# Side-chain replacements in a nanobody designed against a DUF4143 protein

The target was a bacterial DUF4143 domain-containing protein.

Target sequence: MLGHPVAGGSWEGFVIESLIAAAPDGSAANFYRTAAGAEIDLVMTMPGGAIWVYEIKRSLSPKLERGFHHACEDLKPARRTVIYAGTEAYPLSQDIMVMSLREAAQILRGAAQS

Starting nanobody sequence: QVQLQESGGGLVQAGGSLRLSCAASGNLSRFNYVGWYRQAPGKEREFVASIFRDIFIDYADSVKGRFTISRDNAKNTVYLQMNSLKPEDTAVYYCAVKRVSLGLLVPVSSYWGQGTQVTVSS

A model of the two together, with the target as the first chain:
């Protein structure tokens, strides 16, 4: 099976598919990886051209790695979100939110109205 | 490649129930996402309910506990059971389907139905 690095029935794959399913029509979905180690699990290009990025972590106390920050320097996303297995939404930093899949999907569905 | 037609709308008193149906002209099992949306006059279309891969069922907070989405692939039909209806549920209801796959890098687009009017009187 070729394509996205997480293929099959994994939780990460399910989360990514669910986010893509929730996104507005006209959105484009990609992943991002470079040989230098920059990587982002899901890059969503919104219909207006804004880039929203998602990192998917299994931990209840998620931490972002250097590769994510390097990728954000490359892509300059308008929104940065960490999907984790917990239920509470909170800021990880000034510009990065942690939230559940359900909440992230609701935000994407609301973006269809913009 | 698929045409969707909603039915089952109408006028109902607050507290009543309606069951919406969405008939697909093609093979519904080709789509791993089915959803219901609604649009009241002067408002943006909003999400109501969805099923993804037969296992991820989601509802808007405003309808949770009152509405139930289901699909029957053998009948090529999507349903929305609406109980305990409120005047604020008044809208045109649309069904939508799409196929989501991690192997596709192209934009994902929905096929939409024509809509059915639901009017809830006080």
């Amino acid at each position: 099976m070729l394509g996205h690095p997480v293929a099959g029935g994994s939780w990460e794959g399910f989360v990514i598919e669910s986010l893509i399913a929730a996104a507005p029509d006209g959105s484009a979905a990609n992943f991002y990886r470079t040989a230098a180690g920059a990587e982002i699990d899901l890059v969503m290009t919104m219909p207006g051209g804004a880039i929203w990025v998602y990192e998917i972590k299994r931990s209840l106390s998620p931490k972002l790695e250097r590769g994510f920050h390097h990728a954000c320097e490359d892509l300059k996303p308008a929104r940065r979100t960490v999907i984790y297995a917990g239920t509470e939404a909170y800021p990880l930093s000034q510009d990065i939110m942690v939230m559940s899949l359900r909440e992230a999907a609701q935000i994407l569905r609301g973006a269809a109205q913009s | 490649q698929v045409q969707l037609q909603e039915s089952g709308g109408g006028l109902v008193q607050a507290g009543g129930s309606l069951r919406l149906s969405c008939a697909a002209s093609g093979n519904l099992s080709r789509f791993n996402y089915v959803g219901w949306y609604r649009q009241a006059p002067g408002k943006e279309r909003e999400f109501v309910a969805s099923i993804f891969r037969d296992i991820f069922i989601d509802y808007a907070d405003s309808v949770k506990g009152r509405f139930t989405i289901s699909r029957d692939n053998a009948k090529n039909t999507v349903y929305l059971q609406m109980n305990s209806l409120k005047p604020e549920d008044t809208a045109v209801y649309y069904c939508a389907v799409k196929r989501v796959s991690l192997g596709l890098l192209v934009p994902v687009s929905s096929y939409w139905g024509q809509g059915t009017q639901v009017t809830v009187s006080s």

Nothing was measured experimentally; all structures and effects on binding were computed predictions.

## Round 1

The binder, numbered sequentially along its chain, received tyrosine in place of Phe52 and leucine in place of Ile55 in CDR2, with asparagine in place of Ser110 in CDR3. The starting design, the first reference, had no reliable pose from which to assign contacts. With these replacements, predicted engagement was impaired. The pose stayed uncertain.

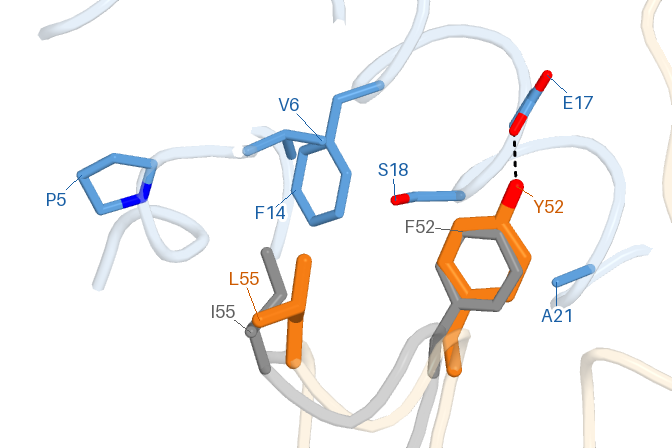
Tyrosine in place of Phe52 and leucine in place of Ile55 (old side chains gray, new orange), with target Phe14, Glu17 and Ser18 (blue). Here and below, any dashes link polar atoms that lie close in one sampled model; the description keeps to bonds found in a majority of the models.

## Round 2

Proline in place of Phe52 and glycine in place of Asp58, both in CDR2, were predicted to render the binder less potent than the reference. No dependable contacts emerged, although either residue can destabilize a strand.

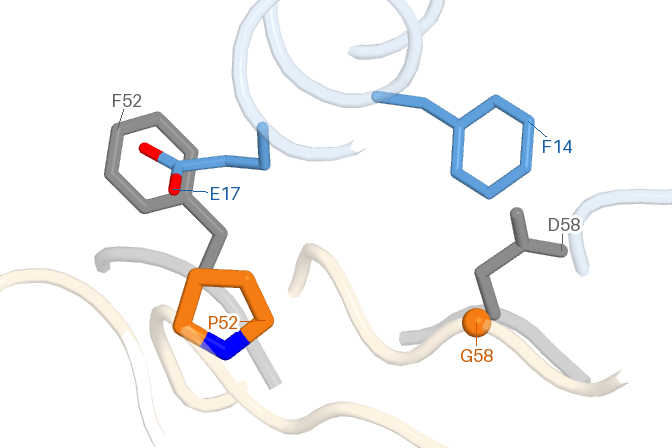
Proline in place of Phe52 and glycine in place of Asp58, with target Phe14 and Glu17.

## Round 3

Leucine in place of Tyr33 in CDR1 accompanied glutamine in place of Lys98 and asparagine in place of Pro107 in CDR3. The prediction was that they weakened binding, for reasons the unresolved pose could not reveal.

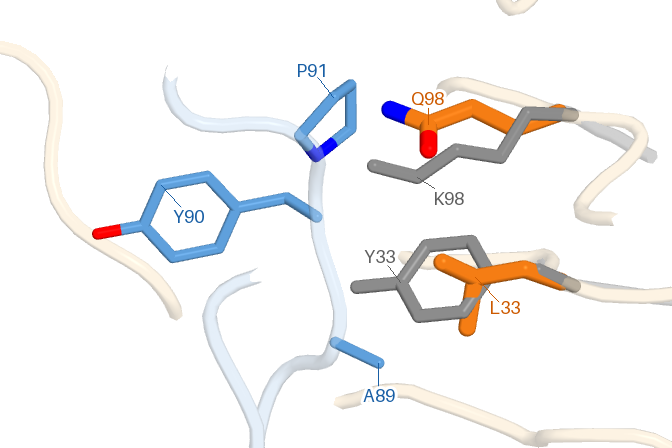
Glutamine in place of Lys98 and leucine in place of Tyr33, with target Ala89, Tyr90 and Pro91.

## Round 4

Once lysine in place of Val108 and threonine in place of Ser110 were introduced into CDR3, the nanobody became a weaker predicted binder. No partner for the added charge could be reliably identified.

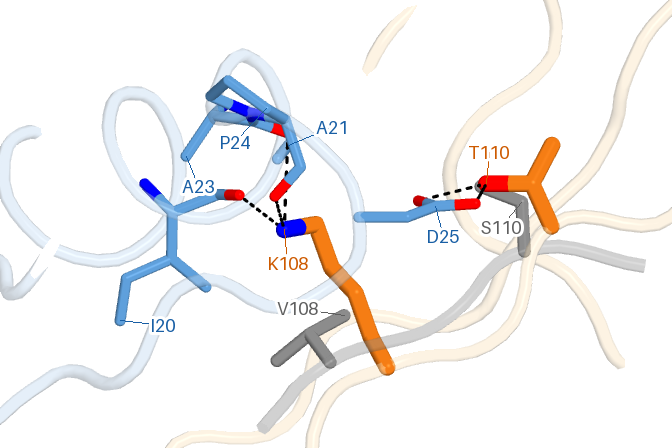
Lysine in place of Val108 and threonine in place of Ser110, with target Ile20, Pro24 and Asp25.

## Round 5

When the binder took on glutamine in place of Ser50 and tyrosine in place of Asp58 in CDR2, with arginine in place of Ser109 in CDR3, its modelled engagement declined. The larger side chains produced no settled binding mode.

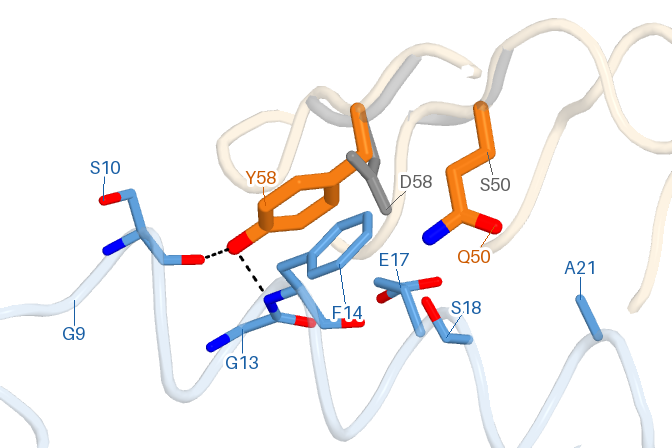
Tyrosine in place of Asp58 and glutamine in place of Ser50, with target Phe14, Glu17 and Ser18.

## Round 6

Lysine in place of Phe52 and leucine in place of Asp58 made CDR2 more positive. The variant was expected to bind less potently than the reference, and its placement was too doubtful to suggest why.

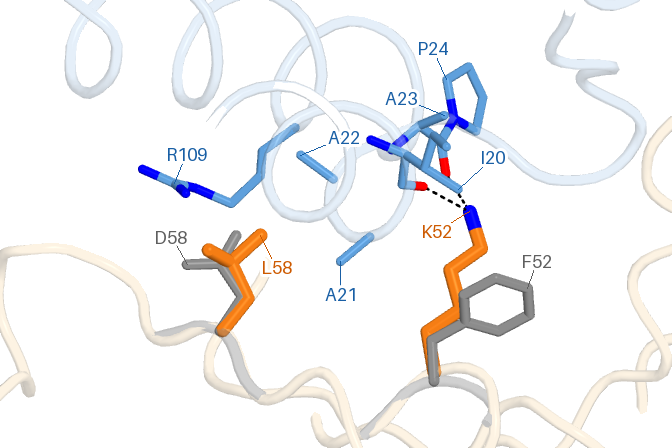
Lysine in place of Phe52 and leucine in place of Asp58, with target Ile20, Ala21 and Arg109.

## Round 7

Tryptophan in place of Tyr33 and isoleucine in place of Val100 added bulk to CDR1 and CDR3. Together they weakened computed binding. Without a trustworthy pose, the loss went unexplained, and the starting design remained the reference.

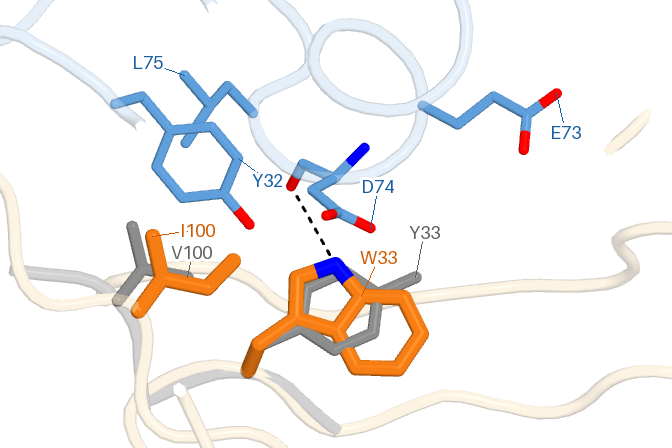
Isoleucine in place of Val100 and tryptophan in place of Tyr33, with target Tyr32, Glu73 and Asp74.

## Round 8

Valine in place of Phe52 was combined with isoleucine in place of Pro107 and asparagine in place of Val108. Once these were introduced, the nanobody became a far tighter predicted binder, and this variant became the reference.

A defined pose appeared. Binder Val52 lay against Phe14 and Ser18 of a target helix, while Ile107 only grazed target Ser27 and Ala28. Binder Asn108 hydrogen-bonded to the backbone of target Ile20, Ala23 and Pro24 and to target Ser27, and its main chain paired with target Gly26 and Ser27.

The amide plausibly satisfied backbone groups exposed where the helix ended, which valine could not do. Removing proline may also have freed CDR3 to pair with the target strand, and a smaller residue at 52 may have allowed a closer approach. These contributions could not be separated.

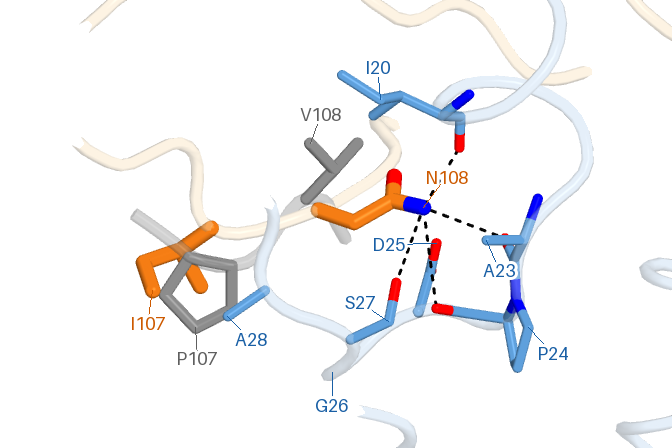
Asparagine in place of Val108 and isoleucine in place of Pro107, with target Ile20 and Ala23 through Ala28.

## Round 9

This round put tryptophan in place of Tyr33, arginine in place of Lys98 and isoleucine in place of Val106. Tyr33 had rested on target Ala21, and Lys98 had bonded to the backbone of target Ala21 and Ala23 while forming a salt bridge with Asp25. Val106, in CDR3, had paired its main chain with target Ala29.

Predicted engagement was severely impaired, and the defined pose vanished. Each replacement kept its chemical class but added size, so crowding was a reasonable explanation.

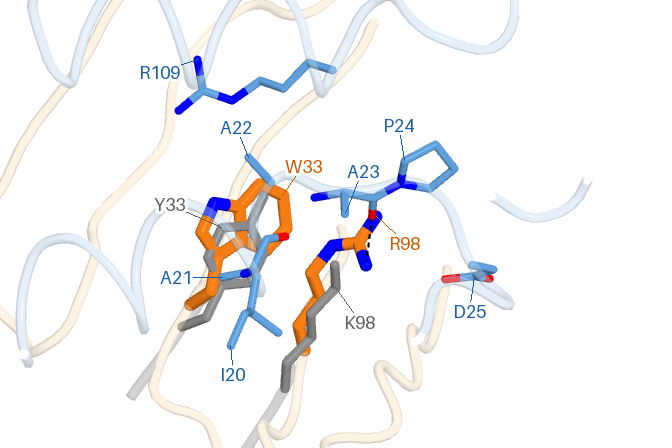
Arginine in place of Lys98 and tryptophan in place of Tyr33, with target Ala21, Ala23 and Asp25.

## Round 10

Glycine in place of Asp58 was paired with isoleucine in place of Leu104. The aspartate had formed salt bridges with target Arg102 and Arg109, and the CDR3 leucine had leaned on target Phe31. The pair rendered the binder much less potent in prediction, with no credible pose. Losing the acid between two arginines was the likelier cause, although altered branching at 104 may have contributed.

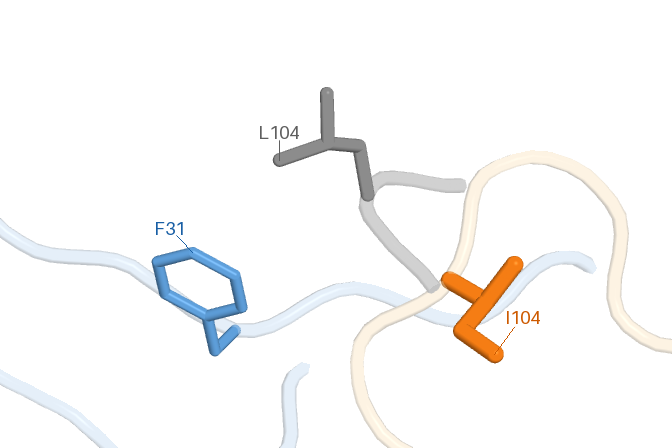
Isoleucine in place of Leu104, overlaid on the reference pose, with target Phe31.

## Round 11

The binder received leucine in place of Val52, valine in place of Ile55 and tryptophan in place of Gly103. Val52 had contacted target Phe14 and Ser18, Ile55 had met target Pro5 and Phe14, and Gly103 in CDR3 had brushed target Phe31.

The expectation was weaker binding. Leu52 now met target Glu17 and Ser18, Val55 had no lasting partner, and Trp103 reached target Met1. Binder Phe56 lost target Leu101 and Arg102, and binder Ser50 lost its hydrogen bond to target Arg109. CDR2 had apparently shifted, at a cost that new contacts elsewhere did not repay.

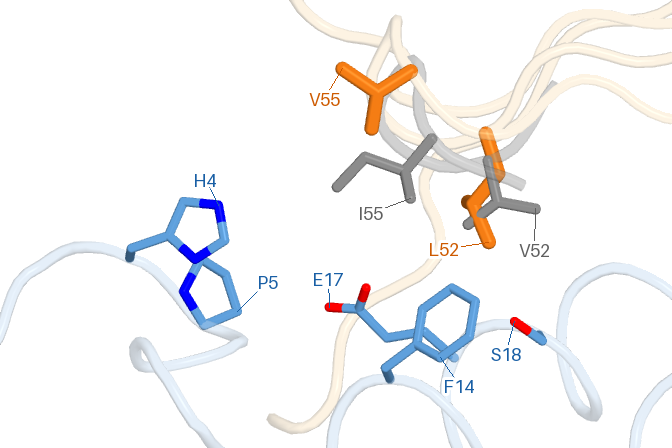
Leucine in place of Val52 and valine in place of Ile55, with target Pro5, Phe14, Glu17 and Ser18.

## Round 12

CDR3 received isoleucine in place of Val100, which had covered target Glu17, Ile20 and Ala21, and lysine in place of Ser109, which had scarcely reached target Asp25. With both introduced, the nanobody became a tighter modelled binder, and both were carried forward.

Each kept the same partners. Isoleucine may have filled the helix surface more completely, or lysine may have been loosely attracted to the target aspartate. The same isoleucine had appeared in the unfavorable round 7, but beside Trp33 and without an established pose.

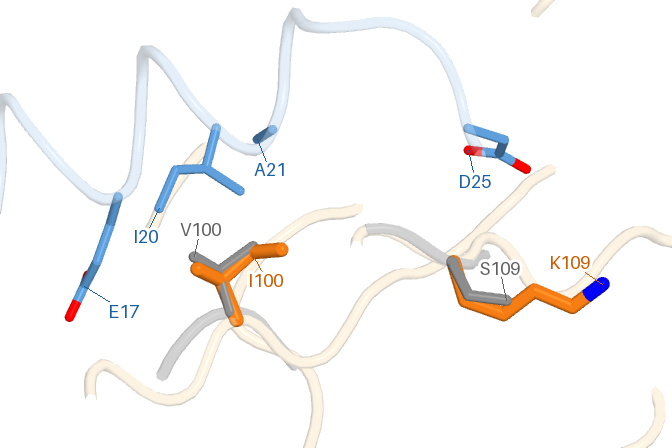
Isoleucine in place of Val100 and lysine in place of Ser109, with target Glu17, Ile20, Ala21 and Asp25.

## Round 13

Isoleucine in place of Arg30 in CDR1 joined threonine in place of Ser101 and tyrosine in place of Val106 in CDR3. Only Val106 had made steady contacts, with target Ile20 and the backbone of Ala29. Predicted engagement was enhanced, and all three entered the reference.

Tyr106 retained both contacts, while Ile30 and Thr101 made no consistent ones. Binder Val52 gained target Glu17 and binder Ile107 settled against target Ala28, although Asn108 lost its bond to target Pro24. A subtle reseating was possible, but the contacts did not clearly explain the gain.

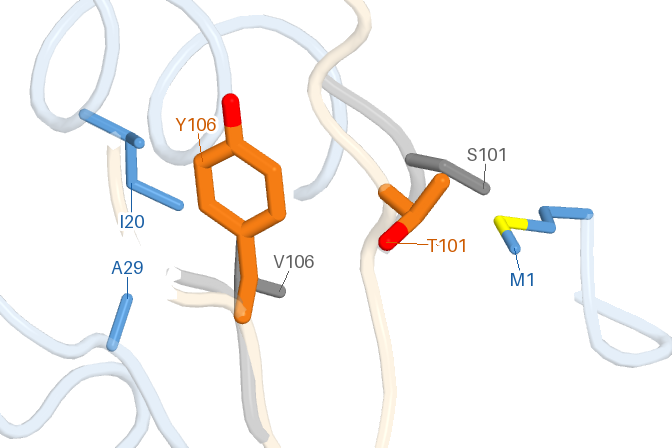
Tyrosine in place of Val106 and threonine in place of Ser101, with target Met1, Ile20 and Ala29.

## Round 14

Histidine in place of Leu102 was tested with alanine in place of Tyr106. The CDR3 leucine had nestled among target Met1, Gly13, Ile16 and Glu17, and the tyrosine had engaged target Ile20 and Ala29. These replacements were predicted to render the binder far less potent than the reference.

His102 hydrogen-bonded to target Glu17 but lost Met1, while Ala106 kept the backbone pairing but lost target Ile20. CDR2 packing also thinned. A new hydrogen bond apparently could not compensate for reduced nonpolar burial.

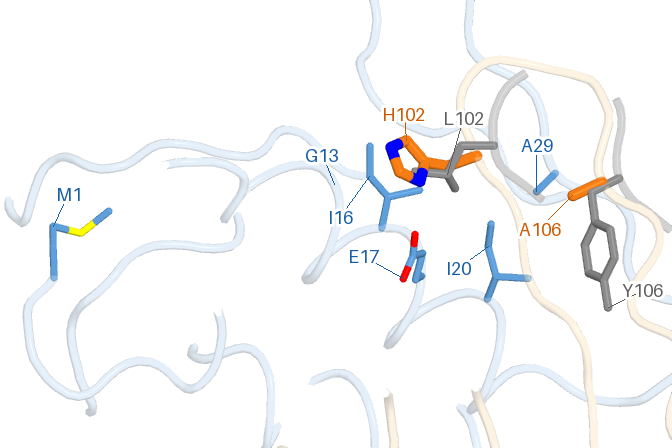
Histidine in place of Leu102 and alanine in place of Tyr106, with target Met1, Ile16, Glu17 and Ile20.

## Round 15

This variant carried phenylalanine in place of Val52, glycine in place of Leu105 and phenylalanine in place of Ser110. Val52 had contacted target Glu17 and Ser18, Leu105 had skimmed target Ala28 through Asn30, and Ser110 had hydrogen-bonded to target Asp25.

Computed binding weakened greatly, and the pose became indeterminate. Renewed bulk at 52, a more flexible CDR3 and the missing hydroxyl at 110 were all plausible causes.

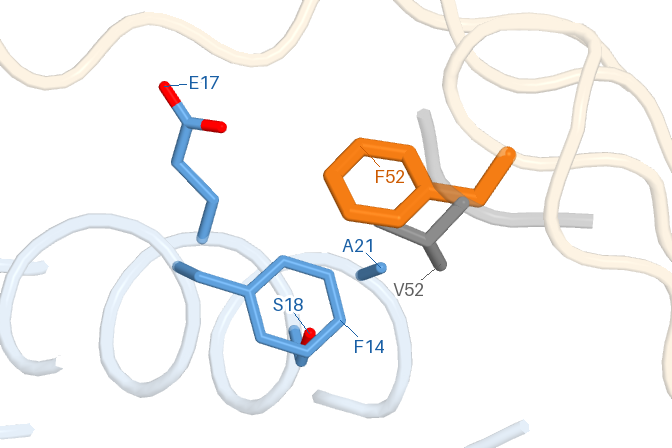
Phenylalanine in place of Val52, with target Phe14, Glu17, Ser18 and Ala21.

## Round 16

The replacements were aspartate in place of Asn32, leucine in place of Phe56 and leucine in place of Asn108. Asn32 in CDR1 had lightly touched target Glu17. Phe56 in CDR2 had spanned target Phe14, Ser18, Leu101, Arg102 and Ala105, and Asn108 had bonded to target Ile20, Ala23, Gly26 and Ser27.

Once altered, the nanobody became a much weaker predicted binder that could not be reliably placed. Leucine was perhaps too small to bridge two helices at 56 and too nonpolar at 108, while Asp32 may have repelled target Glu17.

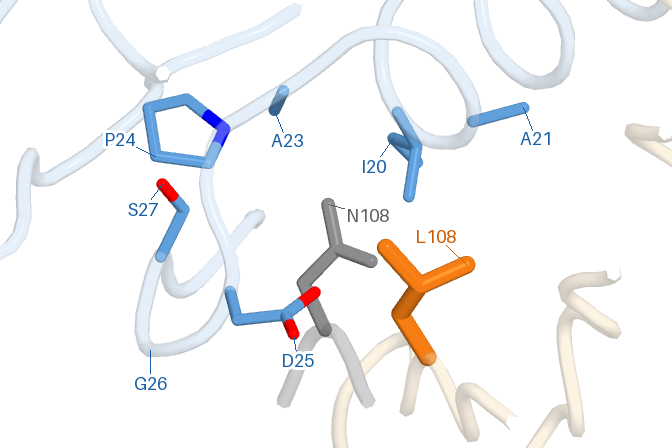
Leucine in place of Asn108, with target Ile20, Ala23, Gly26 and Ser27.

## Round 17

The binder took on leucine in place of Ile107, which had rested on target Ala28, and serine in place of Asn108, which had bonded across the target's helix-to-strand junction. Predicted engagement was roughly preserved, and the reference was retained.

Leu107 had no stable contact, and Ser108 only grazed target Ile20. Binder Lys98 lost its bonds to target Ala23 and Asp25 but gained packing on Ala21. Binder Asn32 gained a hydrogen bond to target Glu17, and Val52 moved from target Glu17 to Phe14. The asparagine network therefore seemed dispensable, perhaps because these adjustments compensated.

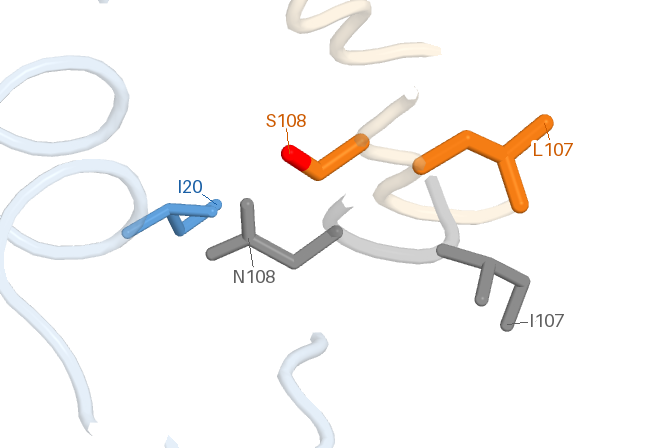
Serine in place of Asn108 and leucine in place of Ile107, with target Ile20.

## Round 18

Serine in place of Arg53 accompanied phenylalanine in place of Ile100 and glycine in place of Leu102. Arg53 in CDR2 had formed a salt bridge with target Glu17, and the two aliphatic residues had together covered target Met1, Gly13, Ile16, Glu17, Ile20 and Ala21.

The combination was expected to render the binder far less potent, and no convincing pose remained. It probably removed charge pairing and packing around target Glu17 while crowding the helix with a ring.

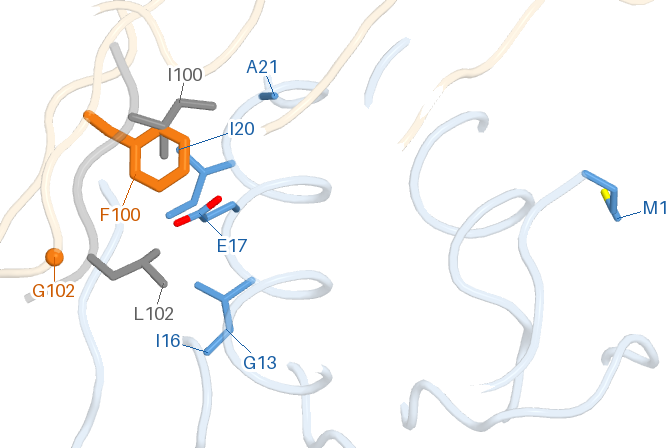
Phenylalanine in place of Ile100 and glycine in place of Leu102, with target Met1, Ile16, Glu17 and Ile20.

## What the predictions favored

The best design came from round 13 and carried Ile30, Val52, Ile100, Thr101, Tyr106, Ile107, Asn108 and Lys109. It was predicted to bind far better than the start, with moderate confidence in its interface.

Final sequence: QVQLQESGGGLVQAGGSLRLSCAASGNLSIFNYVGWYRQAPGKEREFVASIVRDIFIDYADSVKGRFTISRDNAKNTVYLQMNSLKPEDTAVYYCAVKRITLGLLYINKSYWGQGTQVTVSS

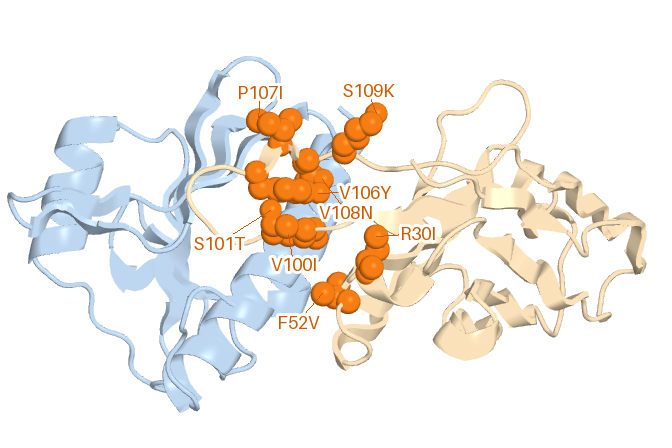
The final complex, with the target pale blue, the binder pale orange and side chains differing from the start as orange spheres.

Because replacements always came in groups, preferences at single positions remained inferences. The predictions favored closely fitted nonpolar cover over the target helix from Gly13 to Ala21: compact valine at binder position 52, aliphatic residues at 55, 100 and 102, tyrosines at 33 and 106, and Phe56 reaching a second helix. Around this patch, they favored an acid at binder position 58 facing target Arg102 and Arg109, and binder Arg53 facing target Glu17.

In CDR3, the preferred design paired its backbone with the target strand, kept a small polar residue at 108, and presented Lys98 and Ser110 to target Asp25, although that salt bridge appeared expendable. The predictions disfavored combinations that enlarged binder positions 33, 52 or 98, trimmed the nonpolar contacts, removed the acid at 58, or put hydrophobic side chains at 108 or 110.